Engineer: The target is the nitrate ABC transporter ATP-binding protein from Clostridium, possibly only one domain of it, and the binder is a 73-residue minibinder. Here are the two chains.
Target sequence: MKEIKLFEKWVKRSLNEHFVFKSYEDFSIVTDGYVGFKISNKCKNYRRVIKEQTFQDLKEDFKIYNRKIEKIGVADIQKEFDISNKEKAIKMPFVYDNVYKARIFKNQEQLVFVKDDFLKNIDLYNYEIYAGDPLHPLVFYSKDVSYITLPIRMCDFQYEIKEIQGELKCN
Starting design: MELDNFKRLTRIALRSGNVKLLDRLVKFEVRFIKEFIAENKKSLSKKEIKRKIERMFGLDDDDYRIILDLINQ

Here is the predicted structure of the unmutated complex.
């Protein structure tokens, strides 16, 4: 399947919950709060998908929450796409299936875990992968489109740890 | 090494961040899959072999491509 179809599906899902669009001089950024795309303005197909789905002027910032459109309070996440302080990473051919299914990426001596569902919005073959510390997004980098995903955070595992510890102490 | 032991060791290595053990486990995985392909090449289609390997190791399509690239090095 073409990558533009994956993007179209992601936009449709995001419009039902949370969709943020921010316009810049040479590119646009879209996010649902979990993943994000940085899209060159030269990418007419991506911009057409956004325009057709949102019916908005792509020269303005906006967000759509519960099908309401707001033109203020649009977050700037541009710095999250910066790869200058990140290292190339590789995908490890393993799965970590616990509370939720995660895929594993490695740079040098560090592991970064990403929810499996967050990888279904792109064709991974088209990107170089960059990772910094495990608390910051992975960047999937290409010439005209970049993609970020939030890694699995410590707070997600903290709930599991508390539940297990509570059971043991009560016994 | 048996597949159940591989899965257990992989889970331990992932939890502890033991990159050296993970690198060794990748080598085992590559060797196992190379042998599985060779043993089943005449009796199963490429698609059936891929599906069985993906099921055995929990691989997605990207992981399978990575393994094939490593086999061909």
């Amino acid at each position: 399947m073409k990558e533009i179809k994956l993007f179209e599906k992601w936009v449709k899902r995001s419009l039902n919950e949370h969709f943020v669009f921010k316009s810049y001089e040479d590119f646009s950024i879209v996010t649902d709060g979990y993943v994000g795309f940085k899209i060159s303005n030269k990418c007419k197909n991506y911009r057409r998908v956004i325009k057709e789905q949102t019916f908005q002027d792509l020269k303005e910032d906006f967000k759509i929450y519960n099908r309401k459109i707001e033109k203020i309070g649009v977050a700037d996440i541009q710095k999250e796409f910066d790869i200058s302080n990140k290292e190339k990473a590789i995908k490890m051919p393993f799965v970590y299936d616990n509370v939720y299914k995660a895929r594993i990426f490695k740079n040098q001596e560090q592991l970064v875990f990403v929810k499996d569902d967050f990888l279904k919005n792109i064709d991974l073959y088209n990107y170089e992968i960059y990772a910094g510390d495990p608390l910051h997004p992975l960047v999937f980098y290409s010439k005209d489109v970049s993609y970020i995903t939030l890694p699995i955070r410590m707070c997600d595992f903290q709930y599991e740890i508390k539940e297990i510890q509570g059971e043991l102490k009560c016994n | 090494m048996e597949l159940d032991n591989f899965k257990r060791l992989t889970r331990i290595a992932l939890r502890s961040g033991n990159v050296k053990l993970l690198d060794r486990l990748v080598k085992f995985e590559v060797r196992f899959i190379k042998e599985f392909i060779a043993e089943n090449k005449k009796s199963l289609s490429k698609k059936e072999i891929k599906r069985k390997i993906e099921r055995m190791f929990g691989l997605d399509d990207d992981d399978y491509r990575i393994i094939l690239d490593l086999i061909n090095q």
How does the starting design sit?

Analyst: Its helices 1 and 2 lie over a greasy patch of the target. Binder residues Phe6, Thr10, Leu22, Leu25 and Val26 rest on the target's Phe94, while Leu14 reaches target Tyr96, Ile104 and Phe113. Around that patch the target is basic: binder Asp23 forms a salt bridge with Lys106, and Asp60 and Asp63 each pair with Lys91 and Arg103. Two binder acids also sit near target acids, Asp60 by Asp116 and Asp62 by Asp123. All of this, the binding calls included, comes out of computed structure models; nobody has measured any of it.

Engineer: The first mutant is Glu29Asp plus Gly58Met. Glu29, on helix 2, lies against target Pro93. Gly58, in a loop, gives a backbone hydrogen bond to target Arg103. What happens?

Analyst: This mutant is predicted to bind far worse, and the starting design remains the running best. The model no longer places either new residue reliably on the target. A likely reason is size: methionine puts a bulky side chain where glycine had none, though the two changes can't be separated here.

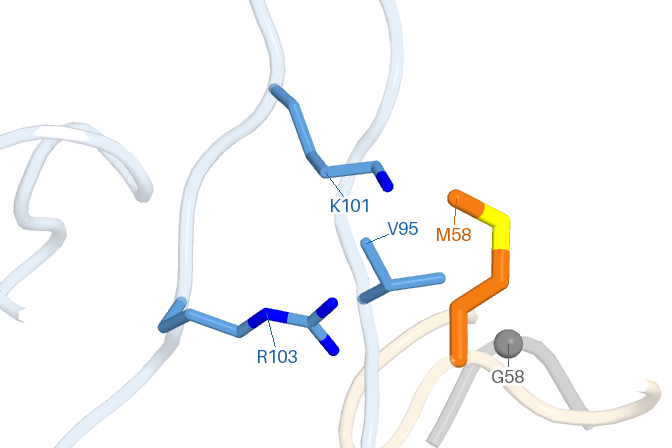
Close-up of Gly58Met, with the variant laid onto the earlier design's pose: old side chain gray, new one orange, and target residues Val95, Lys101 and Arg103 blue. Here and below, any dashes link polar atoms that lie close in one sampled model; only those that persist from model to model count as bonds in the text.

Engineer: Then take Glu29Asp by itself, still on the starting design. Does the shorter acid hold on to Pro93?

Analyst: Only weakly. Predicted affinity decreases, so Glu29 stays. Asp29 makes just slight contact with target Pro93 and Phe94, probably because its side chain is one carbon shorter. The drop is milder than in the previous mutant, which suggests that Gly58Met did harm of its own.

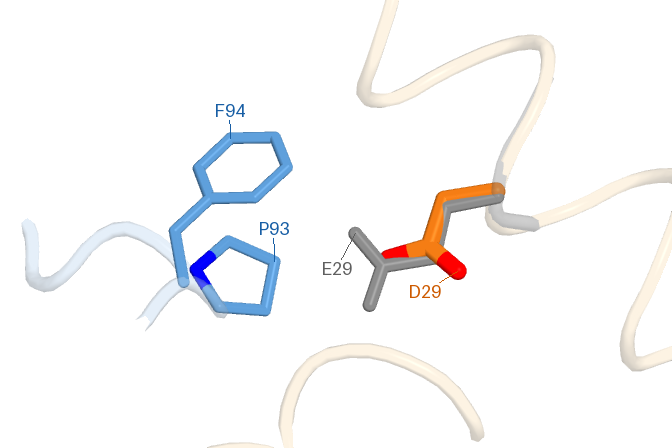
Close-up of Glu29Asp, with the old binder laid onto the new pose, beside target residues Pro93 and Phe94.

Engineer: Next is Val19Leu. Val19 is on helix 2 and touches Lys106, Glu109 and Leu111 of the target. Is a larger aliphatic residue welcome there?

Analyst: It is: the mutant outperforms the starting design in silico and becomes the running best, now carrying Leu19. The new residue meets the same three target residues. Leucine's extra bulk may simply cover them more fully.

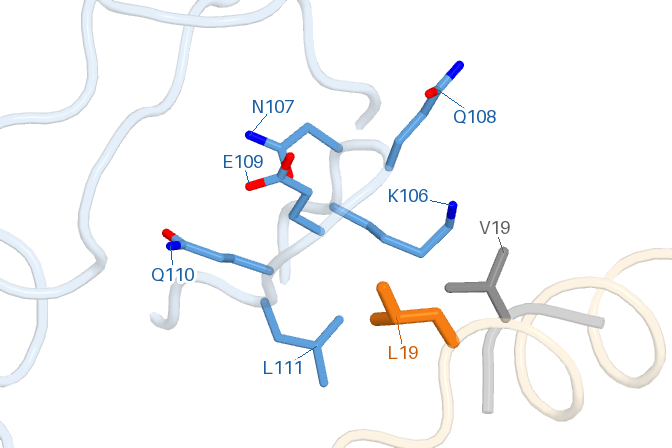
Close-up of Val19Leu, with target residues Lys106 to Leu111.

Engineer: From that design, consider Ser16Ala plus Leu19Val. Ser16, on helix 1, has no steady contact with the target; Leu19 has the three contacts you just listed. How does the pair do?

Analyst: The pair is predicted to diminish binding, and Leu19 stays. Val19 keeps target Lys106 and Leu111 but loses Glu109, while Ala16 touches nothing, as Ser16 did. The smaller valine is the likelier cause, in keeping with the gain from Val19Leu.

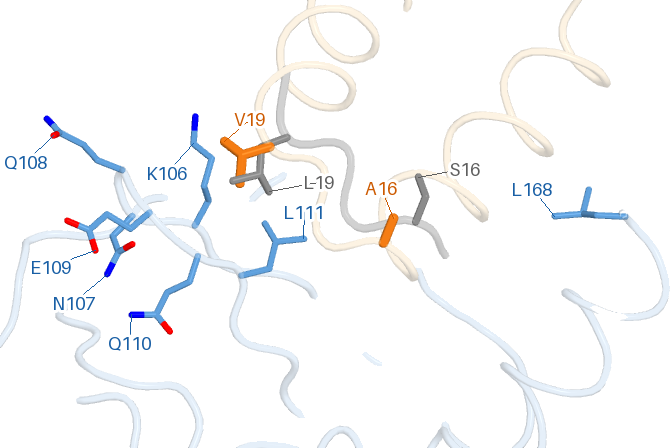
Close-up of Leu19Val and Ser16Ala, with target residues Lys106 to Leu111 and Leu168.

Engineer: Thr10Val, then. Thr10 is on helix 1, against the aromatic ring of target Phe94. Does swapping a hydroxyl for a methyl help?

Analyst: Taken alone, it underperforms the running best in silico, so Thr10 is kept. Val10 still rests on Phe94, and the contacts give no explanation for the drop.

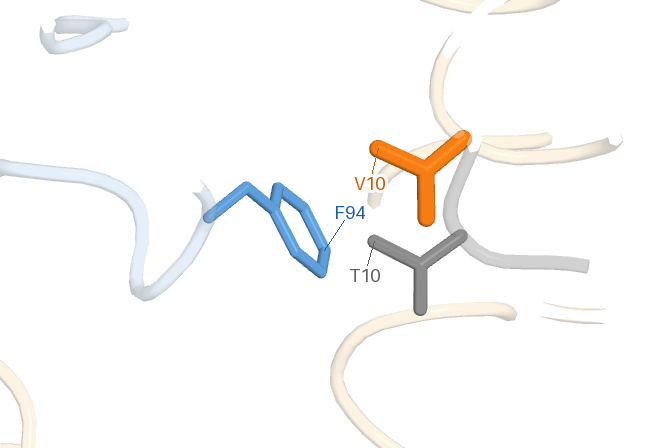
Close-up of Thr10Val, with target residue Phe94.

Engineer: Now a larger set: Phe57Ala, Asp62Ser, Asp63Ser and Ile66Glu. Phe57, on helix 3, grazes target Val95. On helix 4, Asp62 touches Lys91 and Leu124 but sits near Asp123; Asp63 pairs with Lys91 and Arg103 and meets Pro93; Ile66 lies on Lys91. What is the result?

Analyst: This mutant is predicted to bind far worse, and none of its changes is kept. The model finds no dependable placement for the new residues. Losing the negative charge of Asp63, which faced two basic residues, may be part of it, but four changes arrived together and none can be blamed alone.

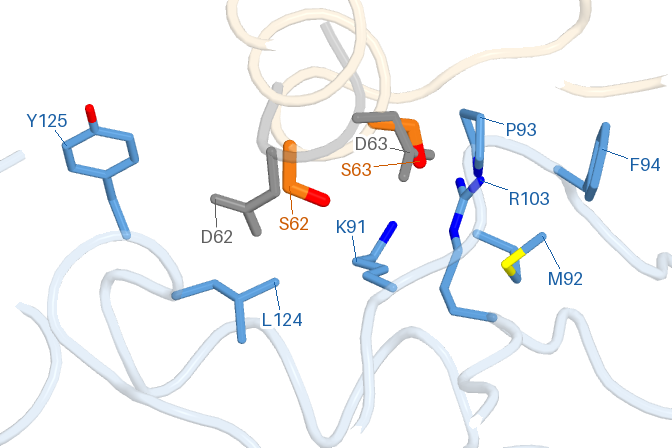
Close-up of Asp63Ser and Asp62Ser, with the variant laid onto the earlier design's pose, near target residues Lys91 to Phe94, Arg103, Leu124 and Tyr125.

Engineer: Arg11Ile plus Asp23Glu comes next. Arg11, on helix 1, lies on target Tyr96; Asp23, on helix 2, holds the salt bridge with Lys106. Glutamate keeps the charge, so does the bridge survive?

Analyst: It doesn't, and predicted affinity decreases, so both original residues stay. Glu23 has no steady partner on the target, and Ile11 only grazes Tyr96. The lost charge pair is a plausible cause, though the weaker contact at position 11 could contribute as well.

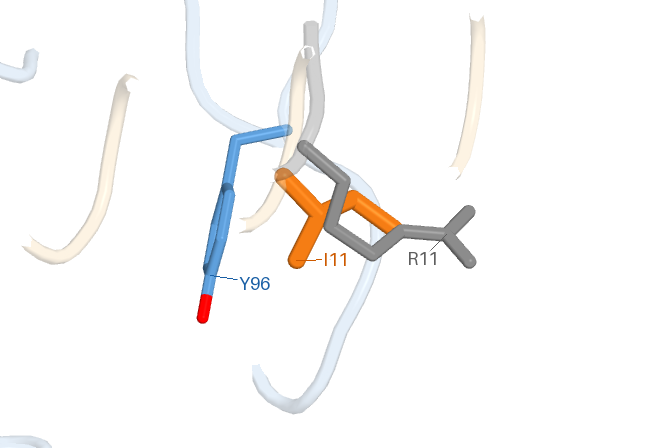
Close-up of Arg11Ile, with target residue Tyr96.

Engineer: Another set of four: Arg15Ala, Leu22Ile, Asp63Asn and Asp69Met. In the running best, Arg15 lies on target Tyr96 and Ile164 and pairs with Glu160, Leu22 covers Phe94 and Leu111, Asp63 bridges Lys91 and Arg103 and touches Pro93, and Asp69 grazes Tyr125. Better or worse?

Analyst: Worse, by the predictions, and the running best is unchanged. Met69 does gain a firmer hold on Tyr125, and Asn63 hydrogen-bonds to Lys91 and to the backbone of Phe94. But Ala15 reaches only Ile161, Ile22 trades Phe94 for Lys106, and the contacts of Glu29, Gly58 and Leu59 with the target disappear. One likely factor is that neutral asparagine can't form the salt bridges aspartate made, though the set doesn't isolate it.

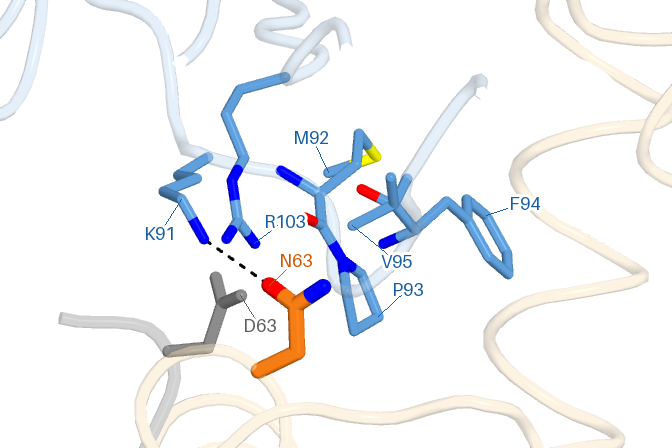
Close-up of Asp63Asn, with target residues Lys91 to Val95 and Arg103.

Engineer: Asp62Val on its own. Asp62 touches target Lys91 and Leu124, with the acidic Asp123 close by. Does removing the charge matter?

Analyst: Hardly: the mutant is predicted to bind about as well as the running best, which keeps Asp62. Val62 touches the same two target residues. Relief from the like charge of Asp123 may offset the lost attraction to Lys91.

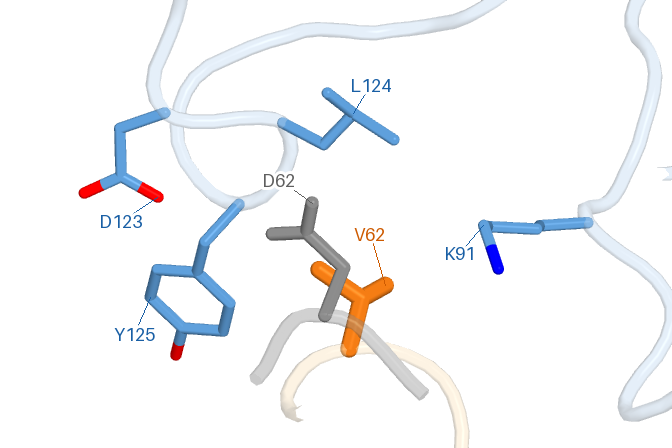
Close-up of Asp62Val, with target residues Lys91, Asp123, Leu124 and Tyr125.

Engineer: Now Thr10Val, Phe28Ile, Asp62Val and Ile66Leu together. Thr10 sits on Phe94, Phe28 on helix 2 has no steady target contact, Asp62 is as you described, and Ile66 rests on Lys91. What does the combination do?

Analyst: It is predicted to boost binding, and it becomes the running best, with Val10, Ile28, Val62 and Leu66 added to Leu19. Val10 stays on Phe94, Val62 keeps Leu124 but not Lys91, and Leu66 only brushes Lys91 and Tyr125. Glu29 picks up Phe94, while Arg15 loses its bridge to Glu160. These contacts don't clearly explain the gain. Thr10Val was unfavorable alone and Asp62Val neutral, so the benefit may lie in Phe28Ile, Ile66Leu or the combination.

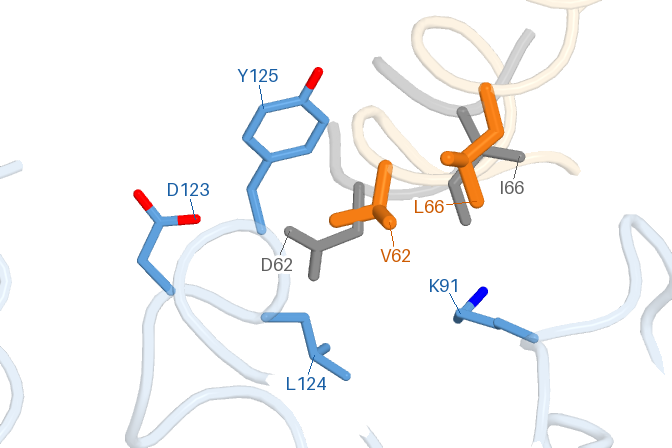
Close-up of Asp62Val and Ile66Leu, with target residues Lys91, Asp123, Leu124 and Tyr125.

Engineer: On that design, try Arg11Pro, Leu19Glu, Glu29Val and Arg65Lys. Arg11 touches Tyr96 and pairs with Glu160, Leu19 covers Lys106, Glu109 and Leu111, Glu29 meets Pro93 and Phe94, and Arg65, on helix 4, lies on Tyr125. How does it fare?

Analyst: Predicted affinity decreases sharply, and all four original residues stay. No new residue has a reliable position on the target. Proline tends to disrupt a helix, so Arg11Pro is a reasonable suspect, but the mutant doesn't separate it from the other three.

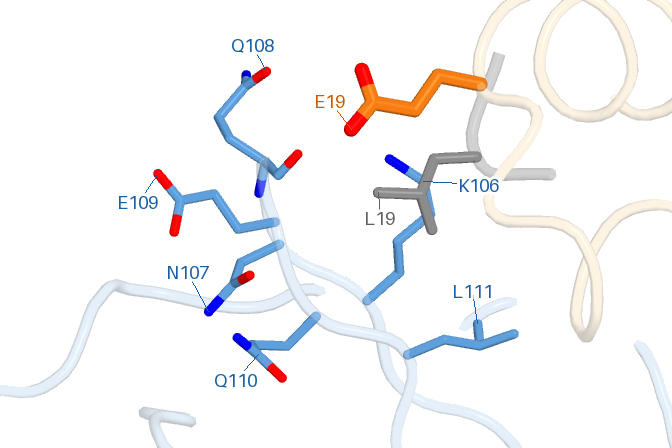
Close-up of Leu19Glu, with the variant laid onto the earlier design's pose, near target residues Lys106 to Leu111.

Engineer: Phe6Val, Leu22Phe, Leu25Trp and Asp63Asn next. Phe6 and Leu25 now only graze Phe94, Leu22 covers Phe94 and Leu111, and Asp63 holds its bridges to Lys91 and Arg103 and touches Pro93. Do larger aromatics on helix 2 pay off?

Analyst: Not in this company: the mutant falls far short of the running best in silico, which stands. The predicted placement of all four residues becomes unreliable. The bigger rings may be too large for the space the leucines filled, but Phe6Val and Asp63Asn are confounded with them.

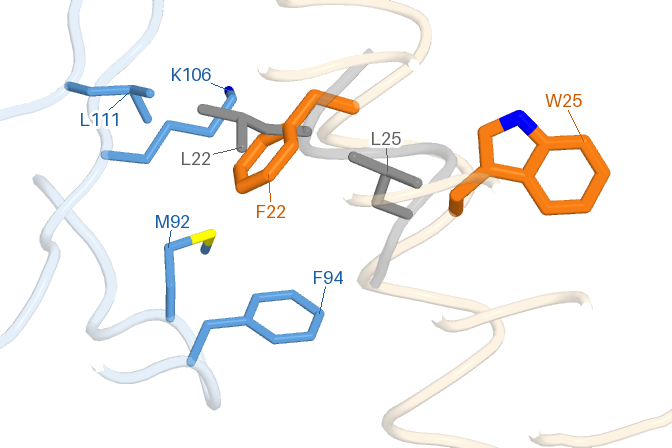
Close-up of Leu22Phe and Leu25Trp, with target residues Met92, Phe94, Lys106 and Leu111.

Engineer: What about Gly17Ala plus Glu29Asp? Gly17, in the loop between helices 1 and 2, just reaches target Leu111, and Glu29 lies on Pro93 and Phe94.

Analyst: That mutant is predicted to bind far worse, so Gly17 and Glu29 remain. The whole binder shifts in the model, and neither new residue keeps a steady contact. Asp29 was already unfavorable alone. The larger drop here suggests Gly17Ala adds to the harm, perhaps because even a methyl group is unwelcome there.

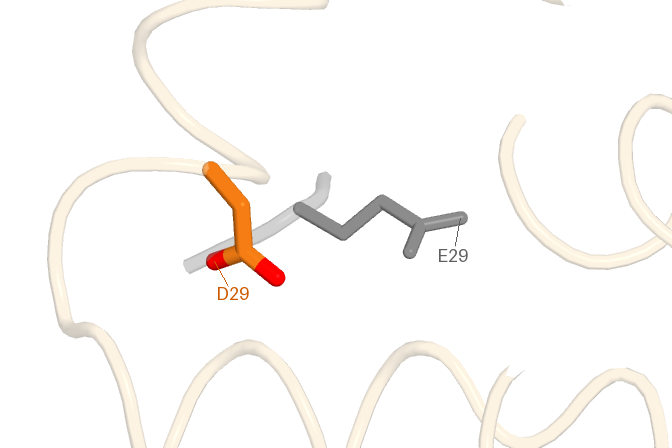
Close-up of Glu29Asp, with the old binder laid onto the new pose; no target residue is close enough to be drawn.

Engineer: Leu19Val plus Leu22Arg. Leu19 covers Lys106, Glu109 and Leu111; Leu22 covers Phe94 and Leu111. Can an arginine work at position 22?

Analyst: The predictions say no: binding is expected to be much weaker, and both leucines stay. The model can't settle either residue on the target. The starting design had Val19 and still docked confidently, so Leu22Arg is the likelier main problem, since it puts a positive charge on a greasy patch beside Lys106.

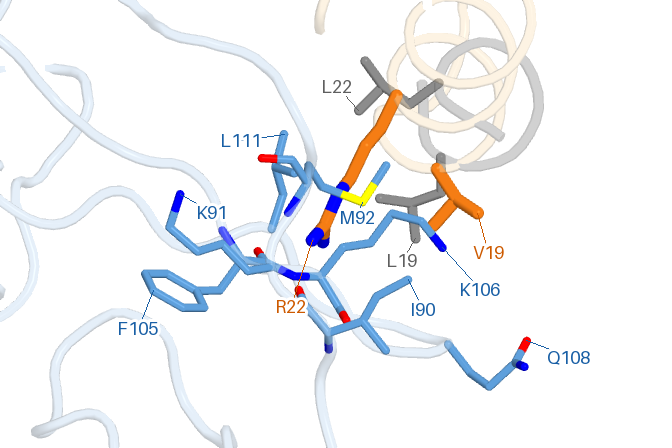
Close-up of Leu19Val and Leu22Arg, with the variant laid onto the earlier design's pose, near target residues Ile90 to Met92, Phe105, Lys106, Gln108 and Leu111.

Engineer: And Ile12Leu plus Val26Ala? Ile12, on helix 1, has no steady target contact, and Val26, on helix 2, rests on Pro93 and Phe94. Does trimming Val26 cost anything?

Analyst: Apparently not: the mutant is predicted to bind better and becomes the running best, adding Leu12 and Ala26. Ala26 still touches Pro93 and Phe94. On helix 4, Arg65 gains a salt bridge with target Asp123, and Leu66 and Asp69 settle on Tyr125, while Asp63 and Ile67 let go of Pro93. The new charge pair may help, but which change brings it about is unclear.

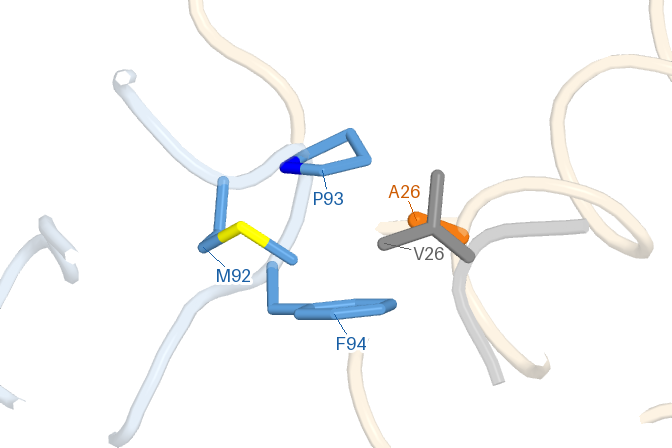
Close-up of Val26Ala, with target residues Met92, Pro93 and Phe94.

Engineer: Which design ends up on top, and how far is it from the start?

Analyst: That last mutant is the overall best, and it is predicted to bind far better than the starting design. It differs by Thr10Val, Ile12Leu, Val19Leu, Val26Ala, Phe28Ile, Asp62Val and Ile66Leu.
Final design: MELDNFKRLVRLALRSGNLKLLDRLAKIEVRFIKEFIAENKKSLSKKEIKRKIERMFGLDDVDYRLILDLINQ

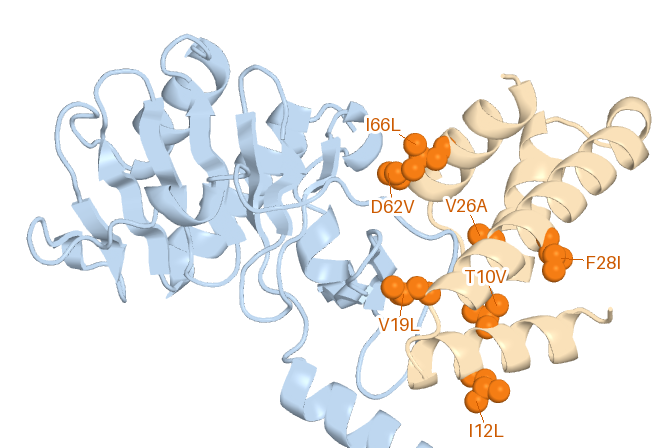
The whole final complex, with the target pale blue, the binder pale orange, and the side chains that differ from the start shown as orange spheres.

Engineer: So what does this target want from a binder?

Analyst: The predictions favor a greasy center with well-placed charges around it. Against target Phe94 and Leu111, keep leucine at binder position 22; isoleucine, phenylalanine and arginine all appeared only in weaker mutants, though always with other changes. Position 19 favors leucine over valine, the best-supported single lesson. Position 26 tolerates a small alanine. Position 10 is unsettled, since valine lost alone but belongs to the best design.

For the basic residues Lys91, Arg103 and Lys106, the predictions favor aspartate at binder positions 60, 63 and 23. Position 60 was never varied, and the evidence at 63 and 23 comes from grouped changes. Charge alone may not be enough, as Asp23Glu lost its partner. Near the target's Asp123, valine at 62 does no harm, and arginine at 65 can pair with that acid. Arginines at 11 and 15 suit Tyr96, again judging from grouped changes.

Keep glutamate at 29, because aspartate is worse even alone. Leave the glycines at 17 and 58 as they are, with some doubt, since each was changed only alongside Glu29Asp. Above all, avoid putting a positive charge on the greasy patch or changing several contact residues at once.